Side-chain changes in a minibinder against tRNA-specific adenosine deaminase

The starting design is a 77-residue helical minibinder that lays its first two helices against a tRNA-specific adenosine deaminase. All structures and binding effects described here come from computation, and none has been measured in a lab.

Target sequence: MCVRIIINHLGNNTIMSQHYRDEFWMRQAISLAERAEADGEVPVGAVLVLNDQIISEGWNSSIRNHDPTAHAEIIALRQGGRRIGNYRLLNTAMYVTLEPCIMCAGAIIHARIGRVVFGARDSKNSAAGSLLNVLVHPGINHHILITGSVLAPACADQLNNFFRHRRHQQREQHLS

Starting binder: MSEEDKKIRKYKVAKHMFKMLDFLFEVLEESGDNEEIVEEAKEALEFLEEIFKKNKFSPEDRKKLEKKMEEVKKKLQ

Co-folded model of the target and the binder:
């Protein structure tokens, strides 16, 4: 889809793809992941969008808040619910830099999110893999659209750089 | 949370709008005679105009965004 336009006019290198809408919102989520990293958290960011209006933002805060549920998605859902005045967040799209885990997938279903867009896959805890059946299961009364791999390299690089730096810091603390 | 931190969160969307507008301007300068590139740039500008209408920005950011969007519009003529 996007590749045809790029190939036809500028080869493979300069024009924004026709998925520029999803990339725009994913860049906002990436910026939120940078805030999580600055706080010493795993760099995951999320935004909730309704009709091109940003409704809420979240970034991973599990360590700082001492809360195992304080994932970017959960924080964005809570903020979105307070903003809208309803725990059902119909017709919204969630953009998140990392594939949702099983906890967040369940929360997304309960929130009646219309669409989930994610960046990097989590091969260890792949919710889109075996949990794709959970998000789109025929027994669920609410259909959720799923789009993956939006700015996946940038999202994956954030995570890889974070874990590389954490490993280096642990070695330096051990040497002191 | 400080009022400055809340203000920064409120206007963070503007940063990404500026980047997208700068990119569109540069692409149109280099390839503004390519009909498909022009059409994609028009669609991208329409998207940015919707974001501009539906989201809040500082008075300074609004003024700068309007100026940049107008510059891109001129390139599309």
């Amino acid at each position: 889809m996007c590749v045809r336009i790029i190939i036809n006019h500028l080869g493979n290198n300069t024009i924004m793809s026709q998925h520029y809408r999803d990339e725009f919102w994913m860049r906002q989520a990436i910026s939120l992941a940078e805030r999580a990293e600055a706080d010493g958290e795993v760099p995951v960011g999320a935004v909730l969008v309704l009709n091109d209006q940003i409704i809420s933002e979240g970034w991973n805060s599990s360590i700082r808040n001492h809360d195992p549920t304080a994932h970017a998605e959960i924080i964005a859902l809570r903020q979105g619910g307070r903003r809208i005045g309803n725990y059902r967040l119909l017709n919204t799209a969630m953009y998140v830099t990392l594939e949702p885990c099983i906890m967040c997938a369940g929360a997304i279903i309960h929130a009646r999110i219309g669409r989930v867009v994610f960046g990097a896959r989590d091969s260890k805890n792949s919710a889109a893999g075996s949990l794709l059946n959970v998000l789109v299961h025929p027994g669920i009364n609410h259909h959720i659209l799923i789009t993956g791999s939006v700015l996946a390299p940038a999202c994956a690089d954030q995570l890889n750089n974070f874990f590389r730096h954490r490993r280096h810091q642990q070695r330096e603390q051990h040497l002191s | 949370m400080s009022e400055e931190d809340k203000k920064i969160r409120k206007y963070k969307v503007a940063k990404h709008m500026f980047k997208m507008l700068d990119f569109l301007f540069e692409v149109l300068e280099e390839s503004g005679d390519n009909e498909e590139i022009v059409e994609e740039a028009k669609e991208a500008l329409e998207f940015l105009e919707e974001i501009f209408k539906k989201n809040k920005f500082s008075p300074e950011d609004r003024k700068k965004l309007e100026k940049k969007m107008e510059e891109v519009k001129k390139k599309l003529q």

The site centres on a target helix carrying Tyr20, Phe24 and Trp25. Binder residues Val13, His16, Met17 and Met20 from helix 1, and Phe47, Leu48 and Ile51 from helix 2, gather around that Phe24. His16 also hydrogen bonds to target Gln28 and Ser31, while binder Lys54 and Asn55 hydrogen bond to the target backbone at Asn51, Asp52 and Ile54. Each trial is made on, and compared with, the best design so far, which I call the baseline.

Trial 1 combines K12Y/F47L and is predicted to diminish binding sharply. In the baseline, binder Lys12 rests against target Ser31, and binder Phe47 against target Arg21, Phe24 and Asp52. The variant cannot be placed reliably, so there are no new contacts to read. A bulky ring at 12 or the missing ring at 47 could be responsible, and this trial cannot separate them. Both changes are dropped.

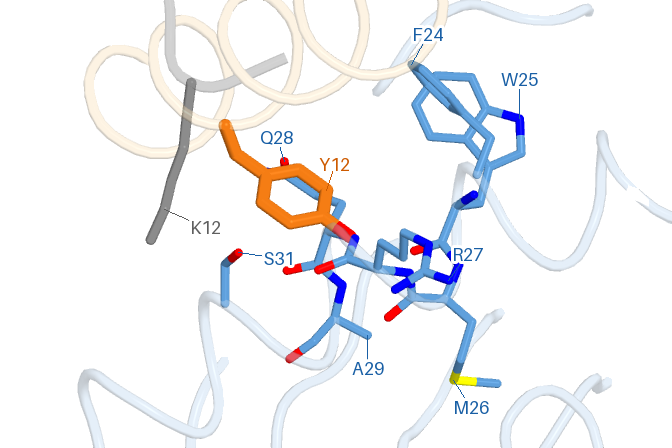
K12Y overlaid on the baseline pose near target Gln28 and Ser31, with the old side chain in gray, the new one in orange and target residues in blue. Only one of the repeated predictions is pictured each time, with dashes for its possible hydrogen bonds; the description keeps to bonds found in a majority of the models.

Trial 2, R9M, is expected to give a stronger binder. Binder Arg9 sits close to target Arg35, putting positive charge beside positive charge. Met9 is neutral and only brushes target Gln28 and Glu57, so relief of repulsion is a likelier explanation than new packing. The pose shifts, and binder Glu36 loses its contact with target His9. R9M joins the baseline.

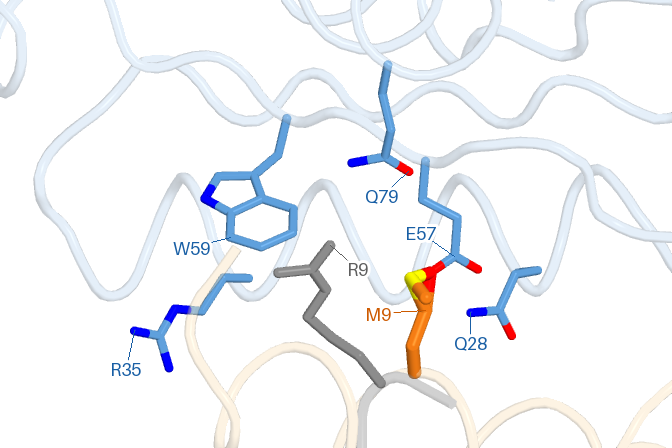
R9M with target Gln28, Arg35, Glu57 and Trp59.

Trial 3 is E40D, and predicted binding stays about level. In the shifted pose, binder Glu40 just grazes target Ile6 and Met16. The shorter Asp40 lies against target Cys2, Val3 and Ile6 and hydrogen bonds to the Val3 backbone. The contacts look richer but do not account for the flat result, and Glu40 stays.

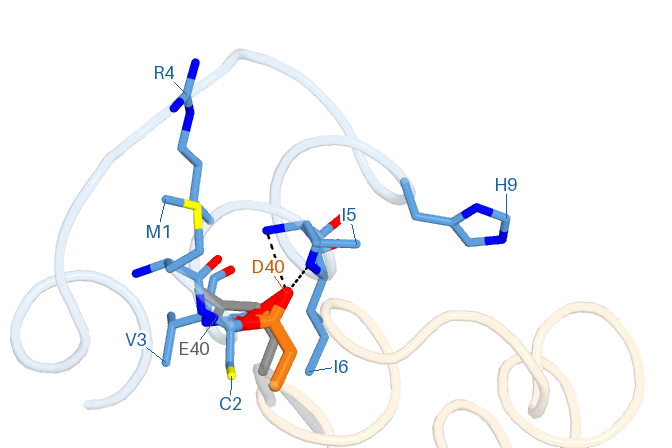
E40D beside target Cys2, Val3 and Ile6.

Trial 4, V13N, brings a large predicted loss. Binder Val13 sits against target Phe24 and Gln28, with a backbone hydrogen bond to the latter. With Asn13, no dependable binding arrangement emerges. Asparagine is close to valine in size, but its amide needs hydrogen-bond partners, and I suspect it is poorly accommodated beside the Phe24 ring. Val13 is retained.

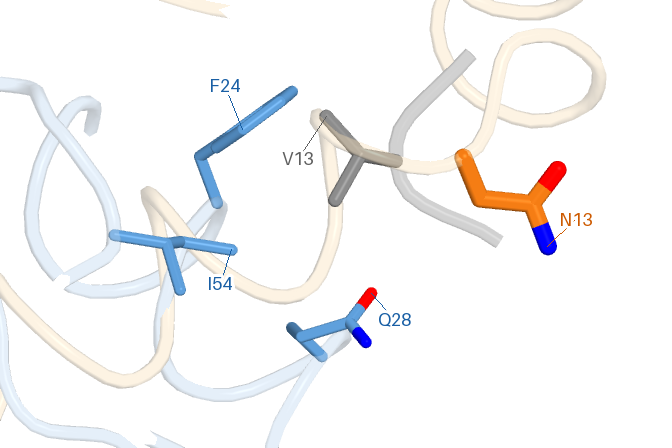
V13N overlaid on the baseline pose, with target Phe24, Gln28 and Ile54.

Trial 5 pairs K12L/I51V and is expected to enhance affinity. Binder Lys12 makes only light contact with target Gln28, Ser31 and Glu34, whereas Leu12 settles against Ser31 and Leu32. Val51, one carbon smaller than isoleucine, keeps the contacts with target Phe24 and Trp25. Elsewhere, binder Asp5 gains a salt bridge to target Arg64, and binder Leu48 comes against Phe24 again. Leucine meeting leucine is chemically attractive, but neither change is tested alone, so the credit belongs to the pair. Both are carried forward.

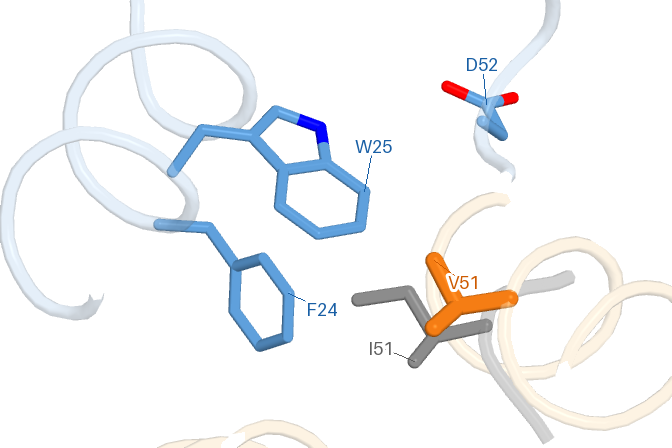
I51V with target Phe24, Trp25 and Asp52.

Trial 6 repeats E40D on the updated baseline, with no appreciable change in expected affinity. Binder Glu40 skims target Ile6, and Asp40 skims target Met16 instead. The backbone hydrogen bond from trial 3 does not recur, which suggests this edge of the interface is loosely defined. Glu40 remains.

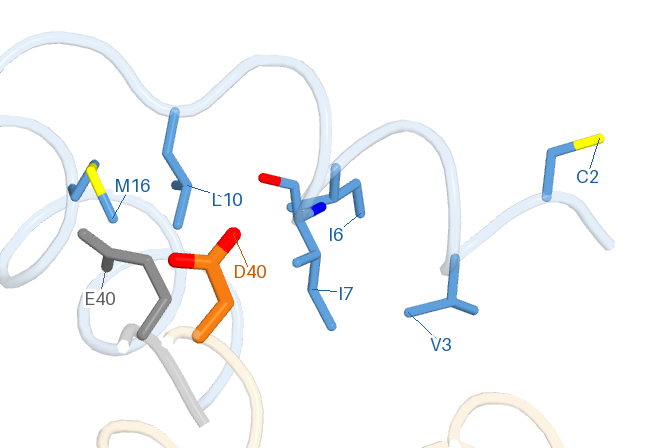
E40D near target Ile6 and Met16.

Trial 7, D5A, leaves predicted binding essentially unchanged. Binder Asp5 forms salt bridges with target Arg35 and Arg64 and leans on Trp59. Ala5 gives all that up for a faint contact with target Glu57, while binder Met9 picks up target Ile54. Salt bridges near solvent often contribute little because the charged groups are already well hydrated, and the new Met9 contact may also compensate. The baseline keeps Asp5.

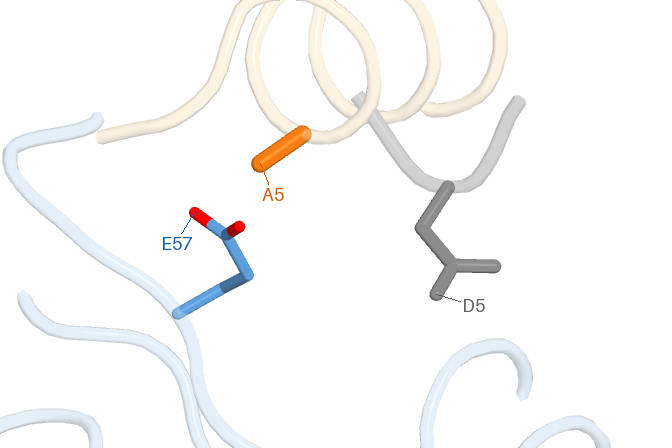
D5A near target Glu57, with the old binder overlaid on the new pose.

Trial 8 makes E50S, which is predicted to boost binding. Binder Glu50 lies at the fringe of target Asp52, one acid near another. Ser50 sits against Asp52 and hydrogen bonds to it, and binder Phe47 gains contact with target Trp25. Swapping a negative charge for a small hydrogen-bond donor plausibly lets helix 2 seat more closely. E50S goes into the baseline.

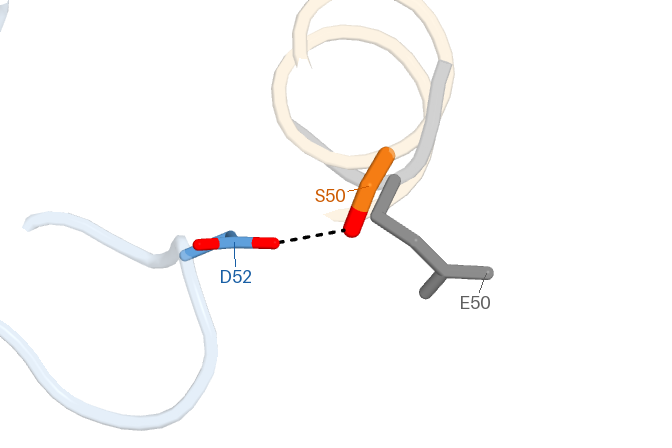
E50S and target Asp52.

Trial 9 is K68R, and the prediction is neutral. Position 68 is on binder helix 3, and neither lysine nor arginine there holds a lasting contact with the target. The positive charge is preserved too. The change is not adopted.

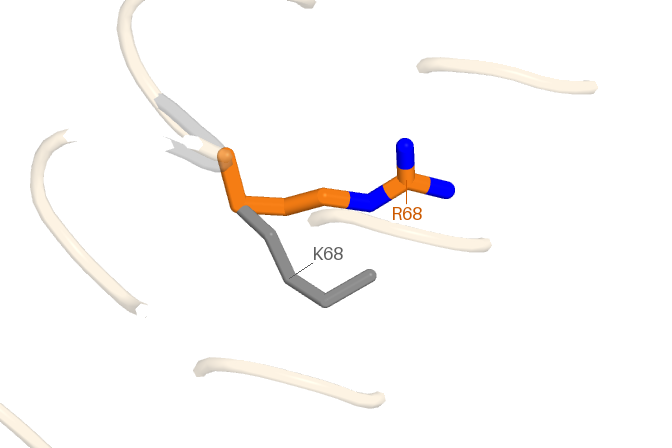
K68R, with no target residue near enough to draw.

With L48K in trial 10, the design is expected to be a much weaker binder. Binder Leu48 is part of the nonpolar cluster around target Phe24. Lys48 instead forms a salt bridge with target Asp52 and a hydrogen bond to its backbone, and the binder takes up a different pose. Those polar contacts belong to another arrangement and apparently cannot make up for disturbing the cluster. Leu48 stays.

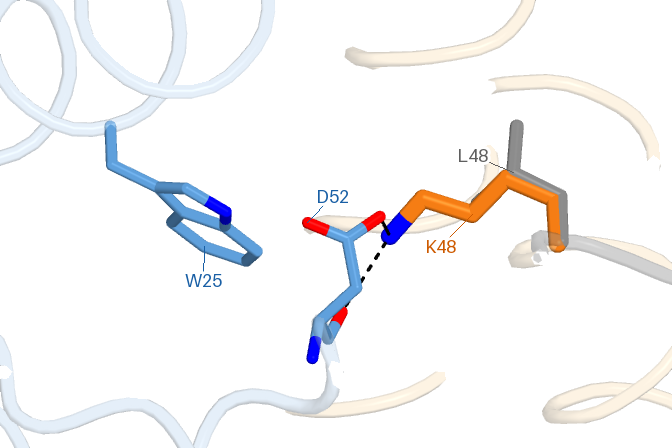
L48K with target Trp25 and Asp52, the old binder overlaid on the new pose.

Trial 11, F25H, has little effect on predicted affinity. Binder Phe25 is on helix 1 but makes no persistent target contact, and neither does the more polar histidine. Being on a binding helix does not by itself put a residue in the interface. Phe25 is kept.

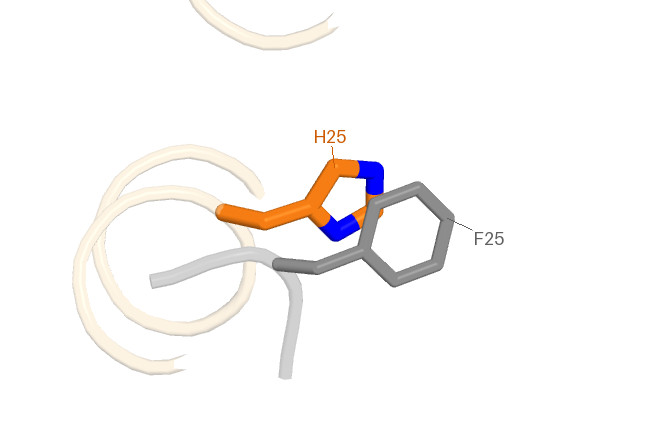
F25H, with no target residue close enough to show.

Trial 12 introduces V13L, for a predicted gain. In the current baseline, binder Val13 contacts target Ile54, while the longer Leu13 spans Phe24, Gln28 and Ile54. The pose shifts, and binder Met9 takes over from Leu12 in contacting target Leu32. Read alongside V13N, this suggests a spot that favors a nonpolar side chain and has room for more than valine. Leucine also suits a helix better than valine does. V13L is carried forward.

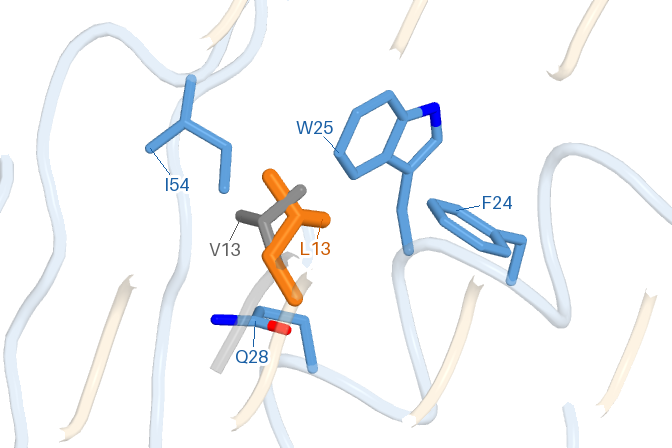
V13L among target Phe24, Trp25, Gln28 and Ile54.

Trial 13 takes F47L by itself and is expected to reduce affinity severely. Binder Phe47 now reaches target Tyr20, Arg21, Phe24, Trp25 and Asp52, and the Leu47 variant has no trustworthy placement. Leucine is also hydrophobic, so the size and flat aromatic face of phenylalanine are probably what matter. This change could be enough to explain the predicted loss in trial 1, though K12Y alone remains untested. Phe47 stays.

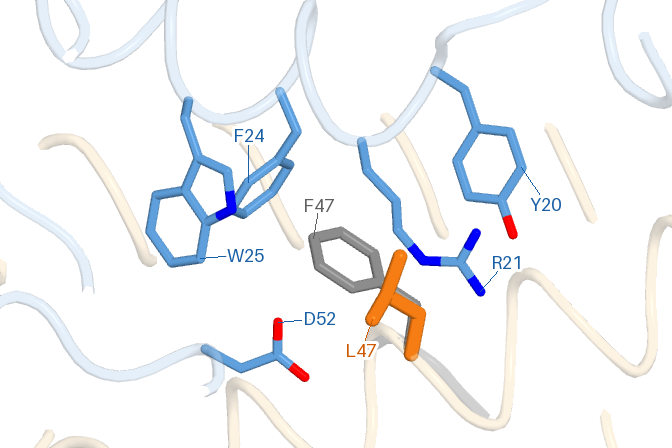
F47L overlaid on the baseline pose, with target Tyr20, Arg21, Phe24, Trp25 and Asp52.

In trial 14, K67E leaves expected binding much as it is. This reverses a charge on binder helix 3, where neither side chain engages the target consistently. The pose shifts, but the contacts at this position do not say why. Lys67 remains.

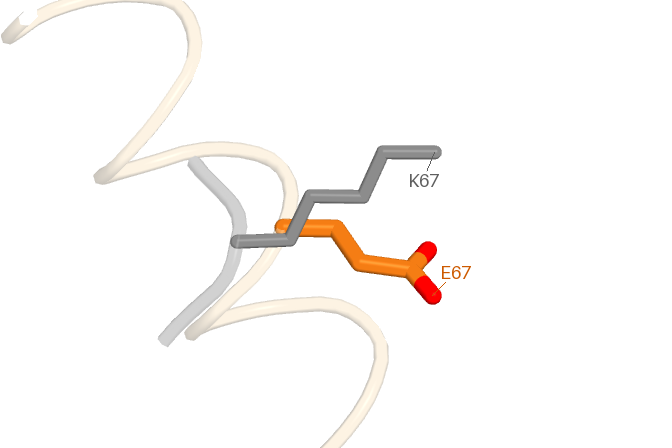
K67E, with no target residue within drawing range.

Trial 15, M69I, yields neither a predicted gain nor a loss. This is another helix 3 position without stable target contact, whether it holds flexible methionine or branched isoleucine. Binder Lys54 stops resting on target Asp52, at no evident cost. The baseline retains Met69.

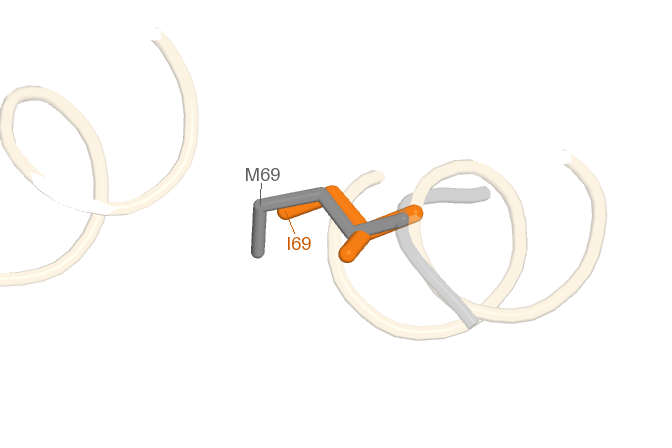
M69I, shown without target residues because none is nearby.

Trial 16 is F18K, and the design is expected to bind about as well as the baseline. Neither Phe18 nor Lys18 on binder helix 1 keeps in touch with the target. That is probably why trading a hydrophobic residue for lysine is tolerated here, unlike at 48. The change is set aside.

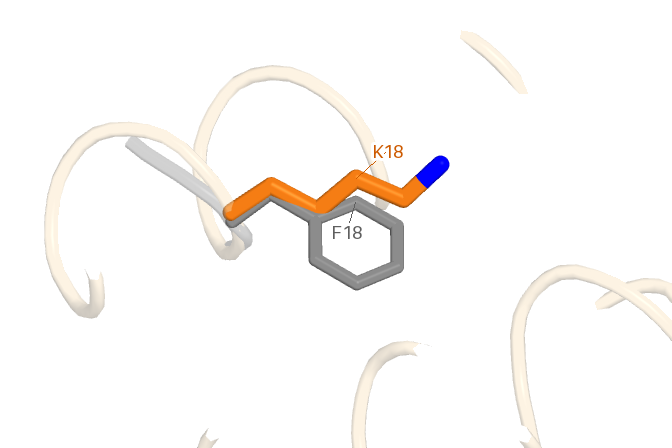
F18K, with no target residue in its immediate vicinity.

Trial 17, I8A, makes no real difference to predicted binding. Binder Ile8 lies against target Arg35, which the small Ala8 hardly reaches. Binder Leu13 also loses contact with target Gln28, as does binder Lys54 with target Asp52. These contacts appear dispensable, at least in this setting. Ile8 is kept.

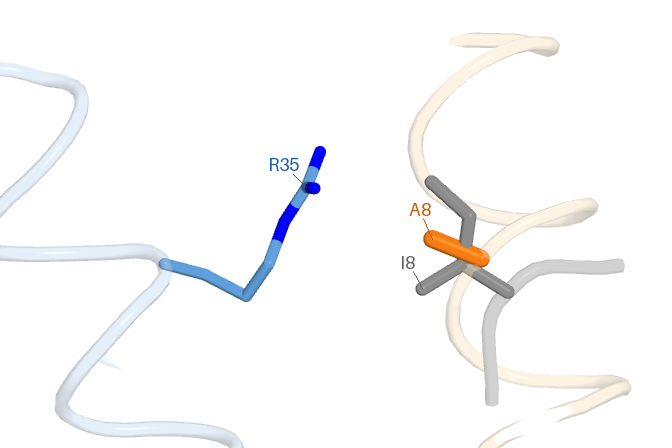
I8A next to target Arg35.

Trial 18 makes E30T, and expected affinity holds steady. Binder Glu30 has only a glancing contact with target His9, while Thr30 hydrogen bonds to it. A bond at the rim may simply replace one to water. Unlike E50S, this change also has no acidic partner whose repulsion it could relieve. Glu30 stays.

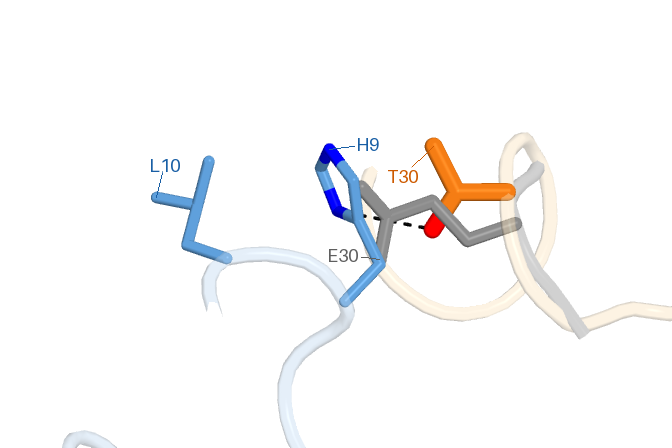
E30T with target His9 and Leu10.

The best design overall is the one from trial 12. It carries R9M/K12L/V13L/E50S/I51V, has a confidently modelled interface, and is expected to be a much stronger binder than the start.

Final binder: MSEEDKKIMKYLLAKHMFKMLDFLFEVLEESGDNEEIVEEAKEALEFLESVFKKNKFSPEDRKKLEKKMEEVKKKLQ

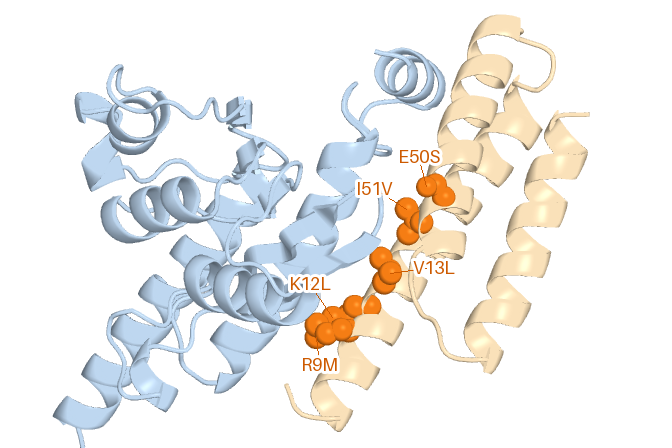
The final complex, with the target in pale blue, the binder in pale orange and the side chains that differ from the start as orange spheres.

For this target, the predictions favor a nonpolar cluster around its Phe24, extending to Tyr20, Trp25 and Ile54. On the binder, that means an aromatic phenylalanine at 47, leucine at 48, and a nonpolar residue at 13, where leucine is preferred to valine. Leu12 and Val51 are favored as a pair. Binder His16, Met17 and Met20 also line this surface, and Lys54 and Asn55 hydrogen bond to the target backbone, but none of them is varied, so their importance is untested.

Around the cluster, the predictions favor removing like-charge neighbors: neutral methionine at binder position 9 near target Arg35, and a small hydroxyl side chain at 50 facing target Asp52. The things to avoid are those same charge pairings, asparagine at 13, lysine at 48, and giving up the ring at 47. The changes tried at binder positions 5, 8, 30 and 40 on the rim, and at 18, 25 and 67 to 69 away from the target, make little predicted difference, even when they add a hydrogen bond or remove a salt bridge.